# Nanobody edits against a Chloroflexota response regulatory domain-containing protein

Target sequence: MVAYGTNRNINELQTVLIISRDVELVSLWETFFEQKNYRVVSEATAVRGLQSAQMLTPALILLNFDGSLPLEEQLEICQSVRLTTDGTLILLAPERDKLEIAKYYRAGVDEYISTPISPMALVIKCVTWLARQDWIVPRRQPIQVFV

Starting nanobody, numbered sequentially along the chain: QVQLVESGGGLVQPGGSLRLSCAASGSSFSLSMTGWYRQAPGKQRELVAHILNDESTLYADSVKGRFTISRDNAKNTVYLQMNSLKPEDTAVYYCNELTRYRTGPGRYGGSRYSSWGQGTQVTVSS

Structure prediction before any mutation:
């Protein structure tokens, strides 16, 4: 199996990091992701989320803004998360105009999703991103099989 | 490789102030993030504040309005100004620098390189 390139060790679960203050949505998301065999870590604040991203190197970060933060602070958080980890960065926020959405992408967001969205629909979108990560971690890094 | 030296800790009374310094040595990079962390006895290390090369900052809620992080790029030094100190701020304070280089809008390449200093003790006691 080592000869098949960079496939993950079958005993190693991918980590999803959720950064959100919405306890009820987080509980639903955790349930759905765990049913799909992901390890889930949840943090209520950006600062705790950044610390977890550095320690865990998550495969996907779900960043949920409820509209209470100014856009500038949201962009600073996105940029910091992107700098901290290579994981897929999914941003949930209320509806934004095209110019504001472009700022999210320049900050390193992989997909912006306007809220509301059903919890299951969101998990399916995230899992689709995770499944498409059949790519080798950036070509600038050697392909490694660590067993 | 970046080497970090923290300084400026000490004993201070409640309501007092201290200024911590994190001096970095090594190659200059286009993007970095420097964070101050603290670890109180019996607790996990926690992020207190961080600053990016463009001087964007984030603070833990427990220190907002009291602590200010800043950088002096000419000296390769990041500072943490701590005002209105409380006994709860007692901890060993560590700086950490994360260095990456930018390969495009919102994209970074190369190894994620993280360095820690040895820490500086801050004690706030009446």
């Amino acid at each position: 199996m080592v000869a098949y390139g960079t496939n993950r060790n079958i005993n190693e679960l991918q980590t999803v990091l959720i950064i959100s203050r919405d306890v009820e949505l987080v509980s639903l998301w955790e349930t759905f992701f765990e049913q799909k065999n992901y390890r889930v870590v949840s943090e209520a604040t950006a600062v705790r989320g950044l610390q977890s991203a550095q320690m865990l190197t998550p495969a996907l970060i779900l960043l949920n803004f409820d509209g209470s933060l100014p856009l500038e602070e949201q962009l600073e958080i996105c940029q910091s998360v992107r700098l901290t980890t290579d994981g897929t960065l999914i941003l949930l926020a209320p509806e934004r105009d095209k110019l504001e959405i472009a700022k999210y992408y320049r900050a390193g967001v992989d997909e912006y999703i306007s809220t509301p969205i059903s919890p299951m629909a969101l998990v399916i979108k995230c899992v689709t991103w995770l499944a498409r990560q059949d790519w080798i971690v950036p070509r600038r890094q050697p392909i490694q099989v660590f067993v | 490789q970046v080497q970090l030296v923290e300084s400026g800790g000490g004993l201070v009374q409640p309501g007092g102030s201290l200024r911590l310094s994190c001096a970095a040595s090594g190659s200059s990079f286009s993007l970095s993030m420097t964070g101050w962390y603290r670890q109180a006895p019996g607790k996990q290390r926690e992020l207190v504040a961080h600053i990016l090369n463009d001087e964007s900052t984030l603070y833990a809620d427990s220190v907002k309005g009291r602590f200010t992080i800043s950088r002096d790029n000419a000296k390769n030094t990041v500072y943490l100004q701590m005002n209105s100190l409380k006994p709860e701020d007692t901890a060993v304070y560590y700086c950490n620098e994360l260095t990456r280089y930018r390969t495009g809008p919102g994209r970074y390449g190369g190894s994620r390189y993280s360095s820690w200093g040895q820490g500086t003790q801050v004690t706030v006691s009446s």

All structures and binding effects here, however plausible, are computed rather than measured.

## CDR3 and CDR2 contacts

What would you expect if the binder edit R100K were tested against the target?

Result: Expect much weaker binding. In the starting design, our baseline, R100 in CDR3 rests against target L83 and forms a salt bridge with target D86. The mutant has no reliable pose. Lysine keeps the charge, so arginine's reach or broad, flat tip probably matters too.

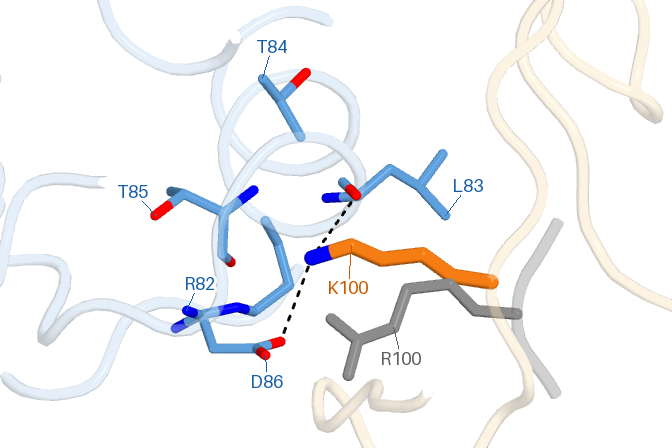
R100K near target R82, L83 and D86, with the old side chain gray, the new one orange and target residues blue. Here and below, any dashes link polar atoms that lie close in one sampled model; the text goes by what most predictions agree on, which may be fewer bonds.

True or false: D54N with G106A would cost the binder some binding.

Result: True, binding is predicted to weaken. Position 54 in CDR2 only grazes target Q79 either way. In CDR3, G106's backbone hydrogen bond with target R106 disappears, the pose shifts, and binder Y108 leaves target R82 and L83. Alanine may restrict a flexible turn, but the two edits cannot be separated.

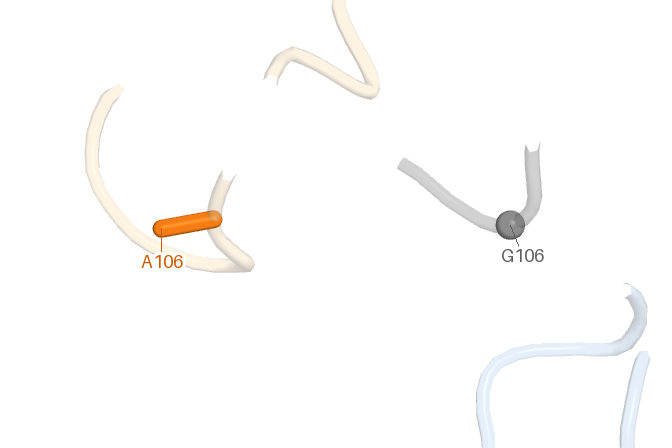
G106A, with the old binder overlaid on the new pose and no target residue close enough to draw.

Would the G106A plus Y108L mutant bind more weakly than the baseline, or more strongly?

Result: Far more weakly, by prediction. No dependable pose emerges. The edits alter both the glycine bonded to target R106 and the CDR3 ring lying against target R82 and L83, so either could be responsible.

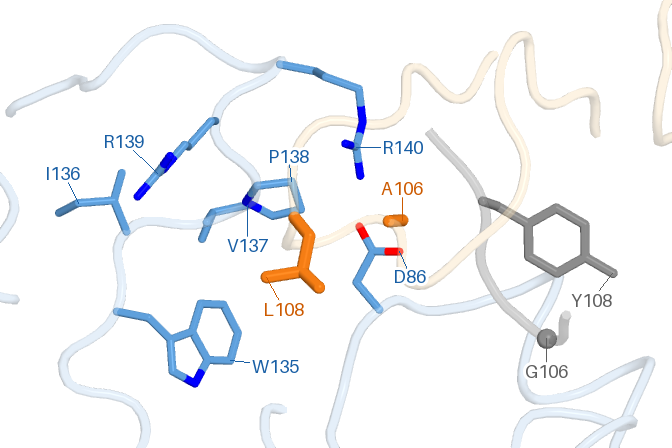
Y108L and G106A overlaid on the earlier pose, with target D86 and W135 through R140.

What would you expect from L58W in the binder's CDR2?

Result: Expect a large drop in binding. L58 makes a hydrophobic contact with target I77, while the mutant finds no convincing placement. Tryptophan is also hydrophobic, but may be too bulky here.

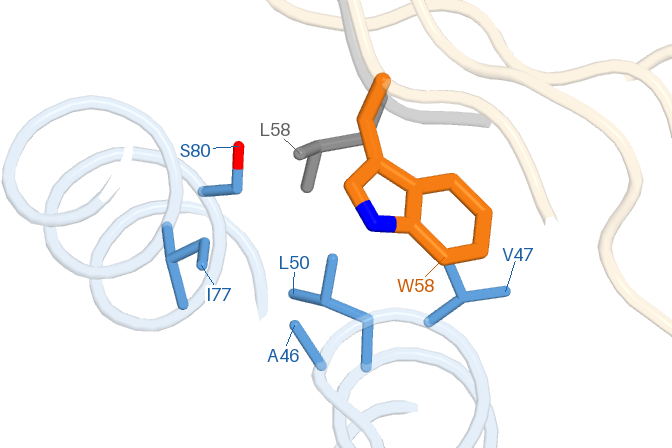
L58W overlaid on the earlier pose, near target A46, V47, L50 and I77.

True or false: Y108L alone would cost the binder some binding.

Result: True, and the predicted loss is large. Tyrosine covers target R82 and L83, whereas leucine only brushes R82, and binder H50 also loses target L50. This edit is damaging even without G106A, suggesting that a hydrophobic side chain cannot simply stand in for the broad ring.

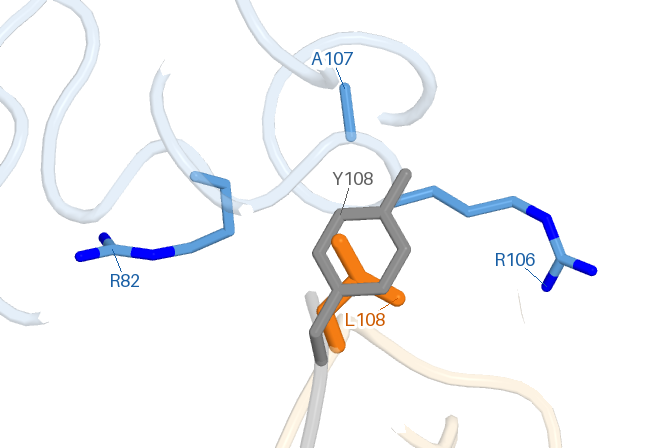
Y108L, with the old binder overlaid on the new pose, near target R82, R106 and A107.

Would the R100Y mutant bind more weakly than the baseline, or more strongly?

Result: Much more weakly, as modelled, and without a trustworthy pose. Tyrosine might lie against target L83, but cannot form a salt bridge with target D86. Together with the lysine mutant, this suggests that position 100 needs both arginine's charge and its shape.

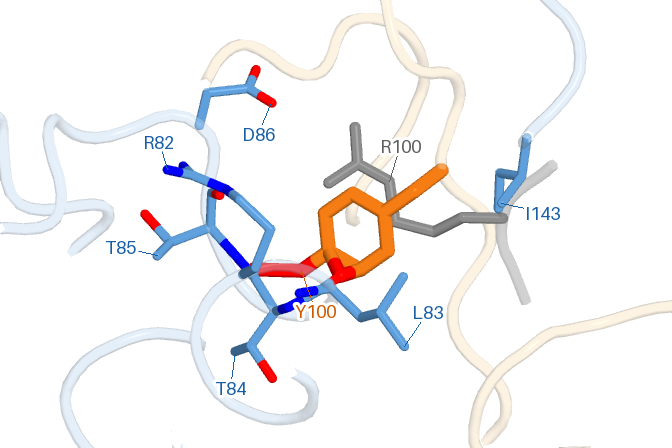
R100Y near target R82, L83, T84, T85 and D86.

## CDR1 and neighboring CDR2

What would you expect if the binder carried M33A?

Result: Expect stronger binding. Alanine in CDR1 still touches target L83, as methionine did. Binder L47, H50 and Y113 gain packing against target Q51, S80 and Q54, respectively. The smaller side chain may let the binder settle closer to the target's helices. This mutant becomes the baseline.

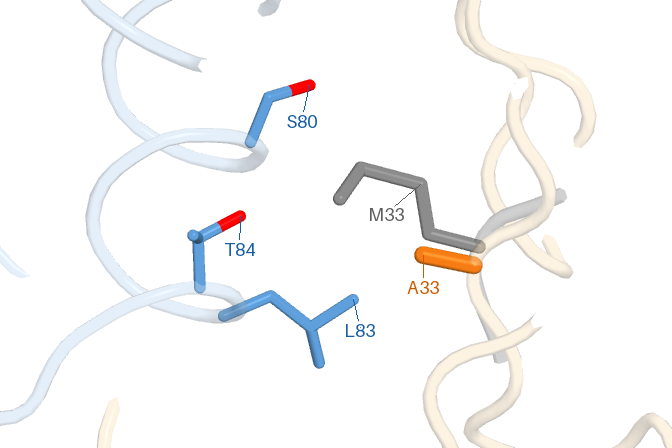
M33A near target S80, L83 and T84.

True or false: L31D with S56G would cost the binder some binding.

Result: False; predicted binding improves. Position 31 in CDR1 hardly touches target L83 before or after, and position 56 in CDR2 loosens its contact with target E76. Binder Y37 gains packing on target Q51, and binder R112 a hydrogen bond to the backbone of target T84. Binder L52 and Y113 lose target Q79 and Q54, respectively. The benefit may be indirect, and neither edit can claim it alone. Both are carried forward.

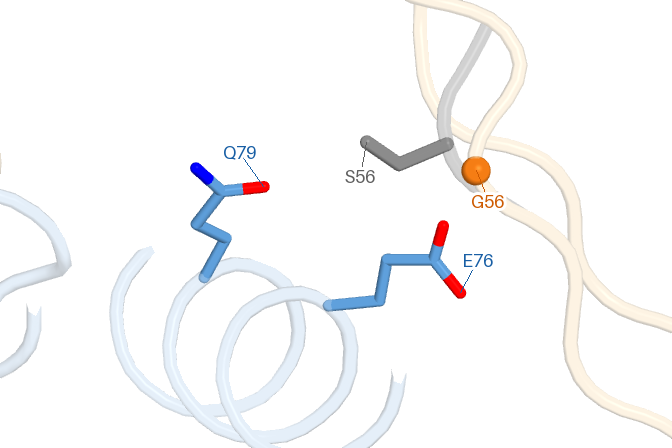
S56G near target E76 and Q79.

## The middle of CDR3

Would the P105D mutant bind more weakly than the baseline, or more strongly?

Result: More strongly, by prediction. Proline lies against target R106, yet aspartate makes no lasting contact, so there is no salt bridge to credit. The pose shifts: binder Y37, L47 and L52 gain packing on target Q54, L50 and E76, respectively. Y37 loses its hydrogen bond to Q54, and both Y37 and binder R45 lose contacts with target Q51. Removing proline may free the loop to reseat. P105D joins the baseline.

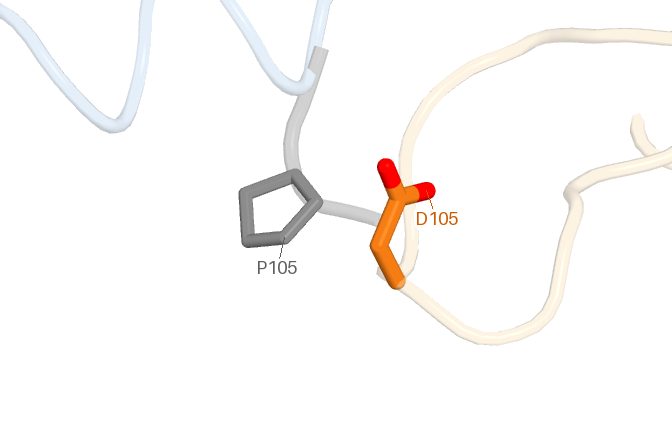
P105D, with the old binder overlaid on the new pose and no target residue close enough to draw.

What would you expect from the binder edit Y108T?

Result: Expect far weaker binding. In this baseline, Y108 hydrogen-bonds to target Q79 and packs against Q79, R82, L83 and A107. Threonine keeps only R82, adding a backbone hydrogen bond with target R106. Binder Y37 loses target Q54, and binder L58 trades target A46 for I77. A short side chain apparently cannot span this patch.

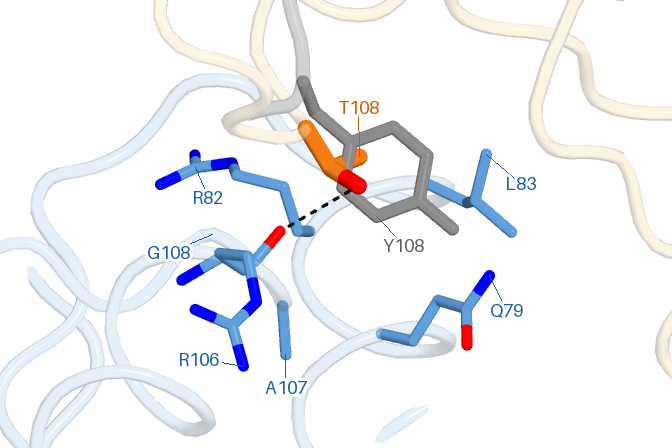
Y108T near target Q79, R82, L83, R106 and A107.

## The rim of the interface

True or false: D31I would cost the binder some binding.

Result: False; predicted binding is about the same. Aspartate skims target Q79 and L83, and isoleucine has no consistent contact. Among small shifts, binder S32 gains target L83 while binder L98 loses target T84. Position 31 seems too peripheral for its chemistry to matter much. The baseline keeps D31.

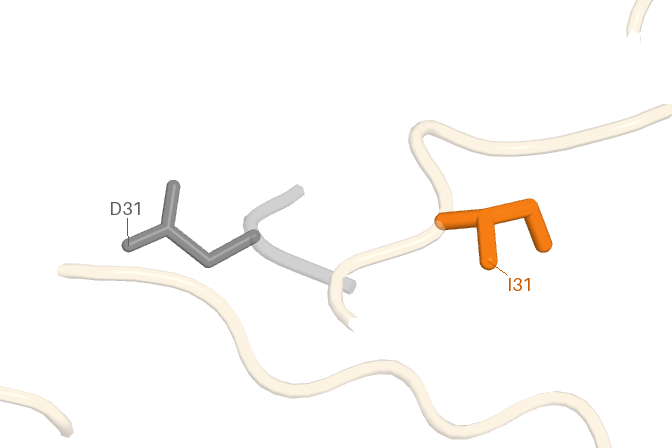
D31I, with the old binder overlaid on the new pose and no target residue close enough to draw.

Would the D54S mutant bind more weakly than the baseline, or more strongly?

Result: Probably neither; the predictions are roughly equal. Binder D54 sits near the like charge of target E76, while serine just grazes target Q79. Removing that charge brings no clear gain, perhaps because water screens the repulsion. D54 stays.

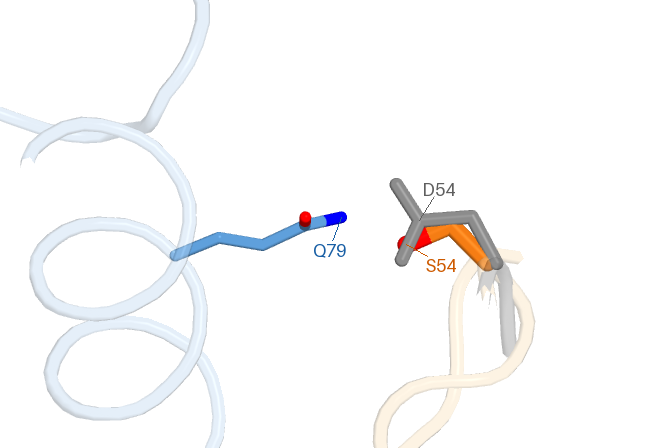
D54S near target Q79.

What would you expect if the binder's CDR3 carried R112K?

Result: Expect roughly unchanged binding. Lysine keeps arginine's packing on target T84 and T85 and its hydrogen bond to the T84 backbone. It loses target L83, and a backbone hydrogen bond to target D86 replaces the salt bridge. Unlike position 100, this site seems to accept either long, positive side chain. The baseline retains R112.

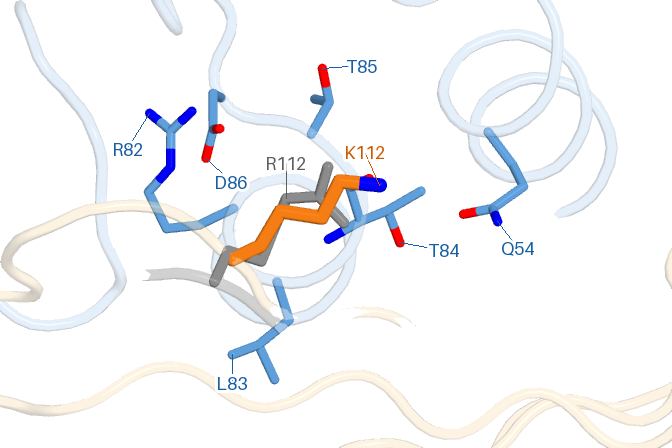
R112K near target L83, T84, T85 and D86.

## CDR3 beside target R106

True or false: R102Y would cost the binder some binding.

Result: True, with a large predicted loss. Binder R102 hydrogen-bonds to the backbone of target R106, despite their like charges. The mutant yields no reliable pose, suggesting that the bond outweighs the repulsion and that a stiffer ring cannot reproduce it.

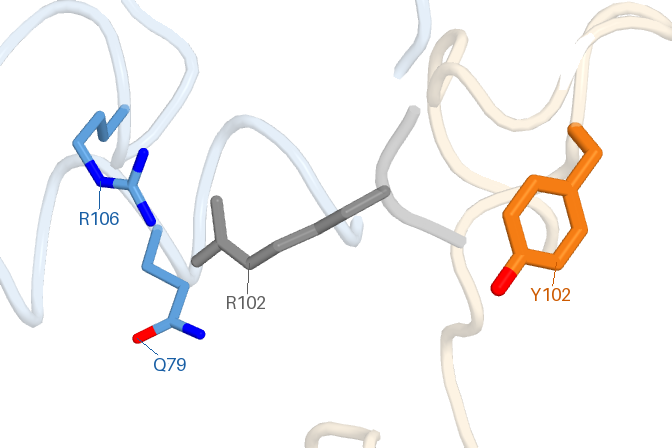
R102Y overlaid on the earlier pose, near target Q79 and R106.

Would the G106N mutant bind more weakly than the baseline, or more strongly?

Result: Probably neither; modelled binding hardly changes. Both residues merely brush target R106, though binder L47 loses packing on target Q51. The starting design's backbone bond at position 106 is already absent, which may explain why glycine is replaceable here. The edit is not kept.

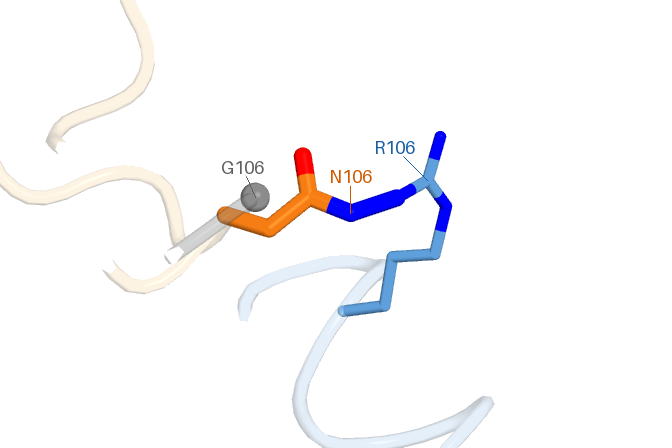
G106N near target R106.

What would you expect from R107L with Y108S in the binder?

Result: Expect weaker binding. Position 107 exchanges target Y105 for Q79 and A107. Serine at 108 gives up tyrosine's packing and hydrogen bond, only glancing off target R82, G108 and D110. Leucine may partly cover the vacated surface, but neither edit is tested alone. The baseline stands.

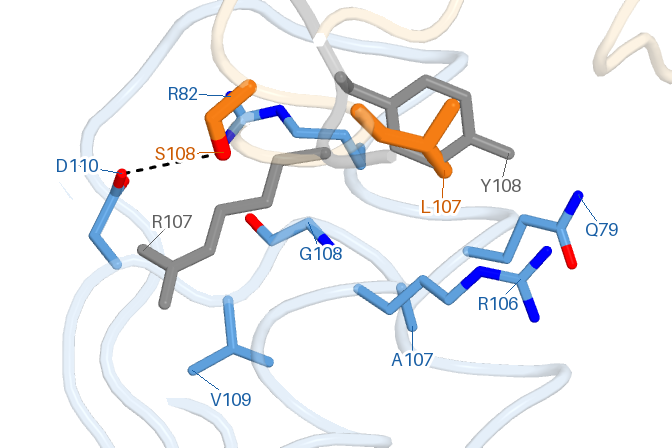
R107L and Y108S near target Q79, R82, R106 and A107.

## What this target wants

The best design carries L31D, M33A, S56G and P105D. It has a confidently modelled interface and is predicted to bind far better than the start.

Final sequence: QVQLVESGGGLVQPGGSLRLSCAASGSSFSDSATGWYRQAPGKQRELVAHILNDEGTLYADSVKGRFTISRDNAKNTVYLQMNSLKPEDTAVYYCNELTRYRTGDGRYGGSRYSSWGQGTQVTVSS

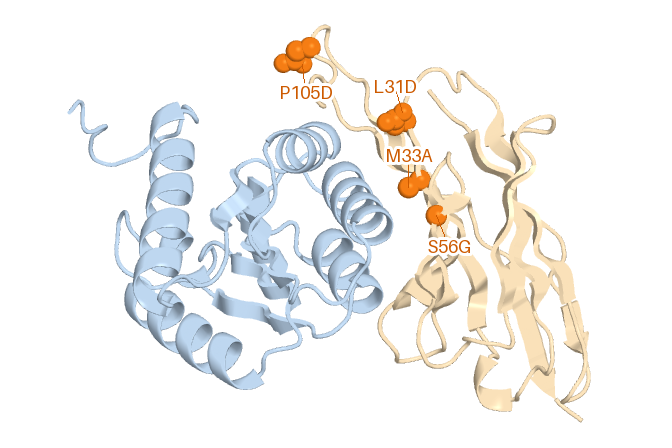
The final complex, with the target pale blue, the binder pale orange and side chains that differ from the start as orange spheres.

The predictions favor a binder whose CDR3 supplies tyrosine at 108 across target Q79, R82, L83 and A107, arginine at 100 for target D86, and arginine at 102 for the backbone of target R106. Position 112 suits arginine or lysine beside target T84 and T85. Binder Y37, L47, H50, L52 and L98 pack along the target's helices, although their individual importance is untested.

The predictions also favor a small residue at 33, leucine over tryptophan at 58, and aspartate over proline at 105. Positions 31, 54 and 106 tolerate some change in the final design. Avoid shrinking Y108, replacing R100 even with lysine, putting tyrosine at 102, or crowding position 58.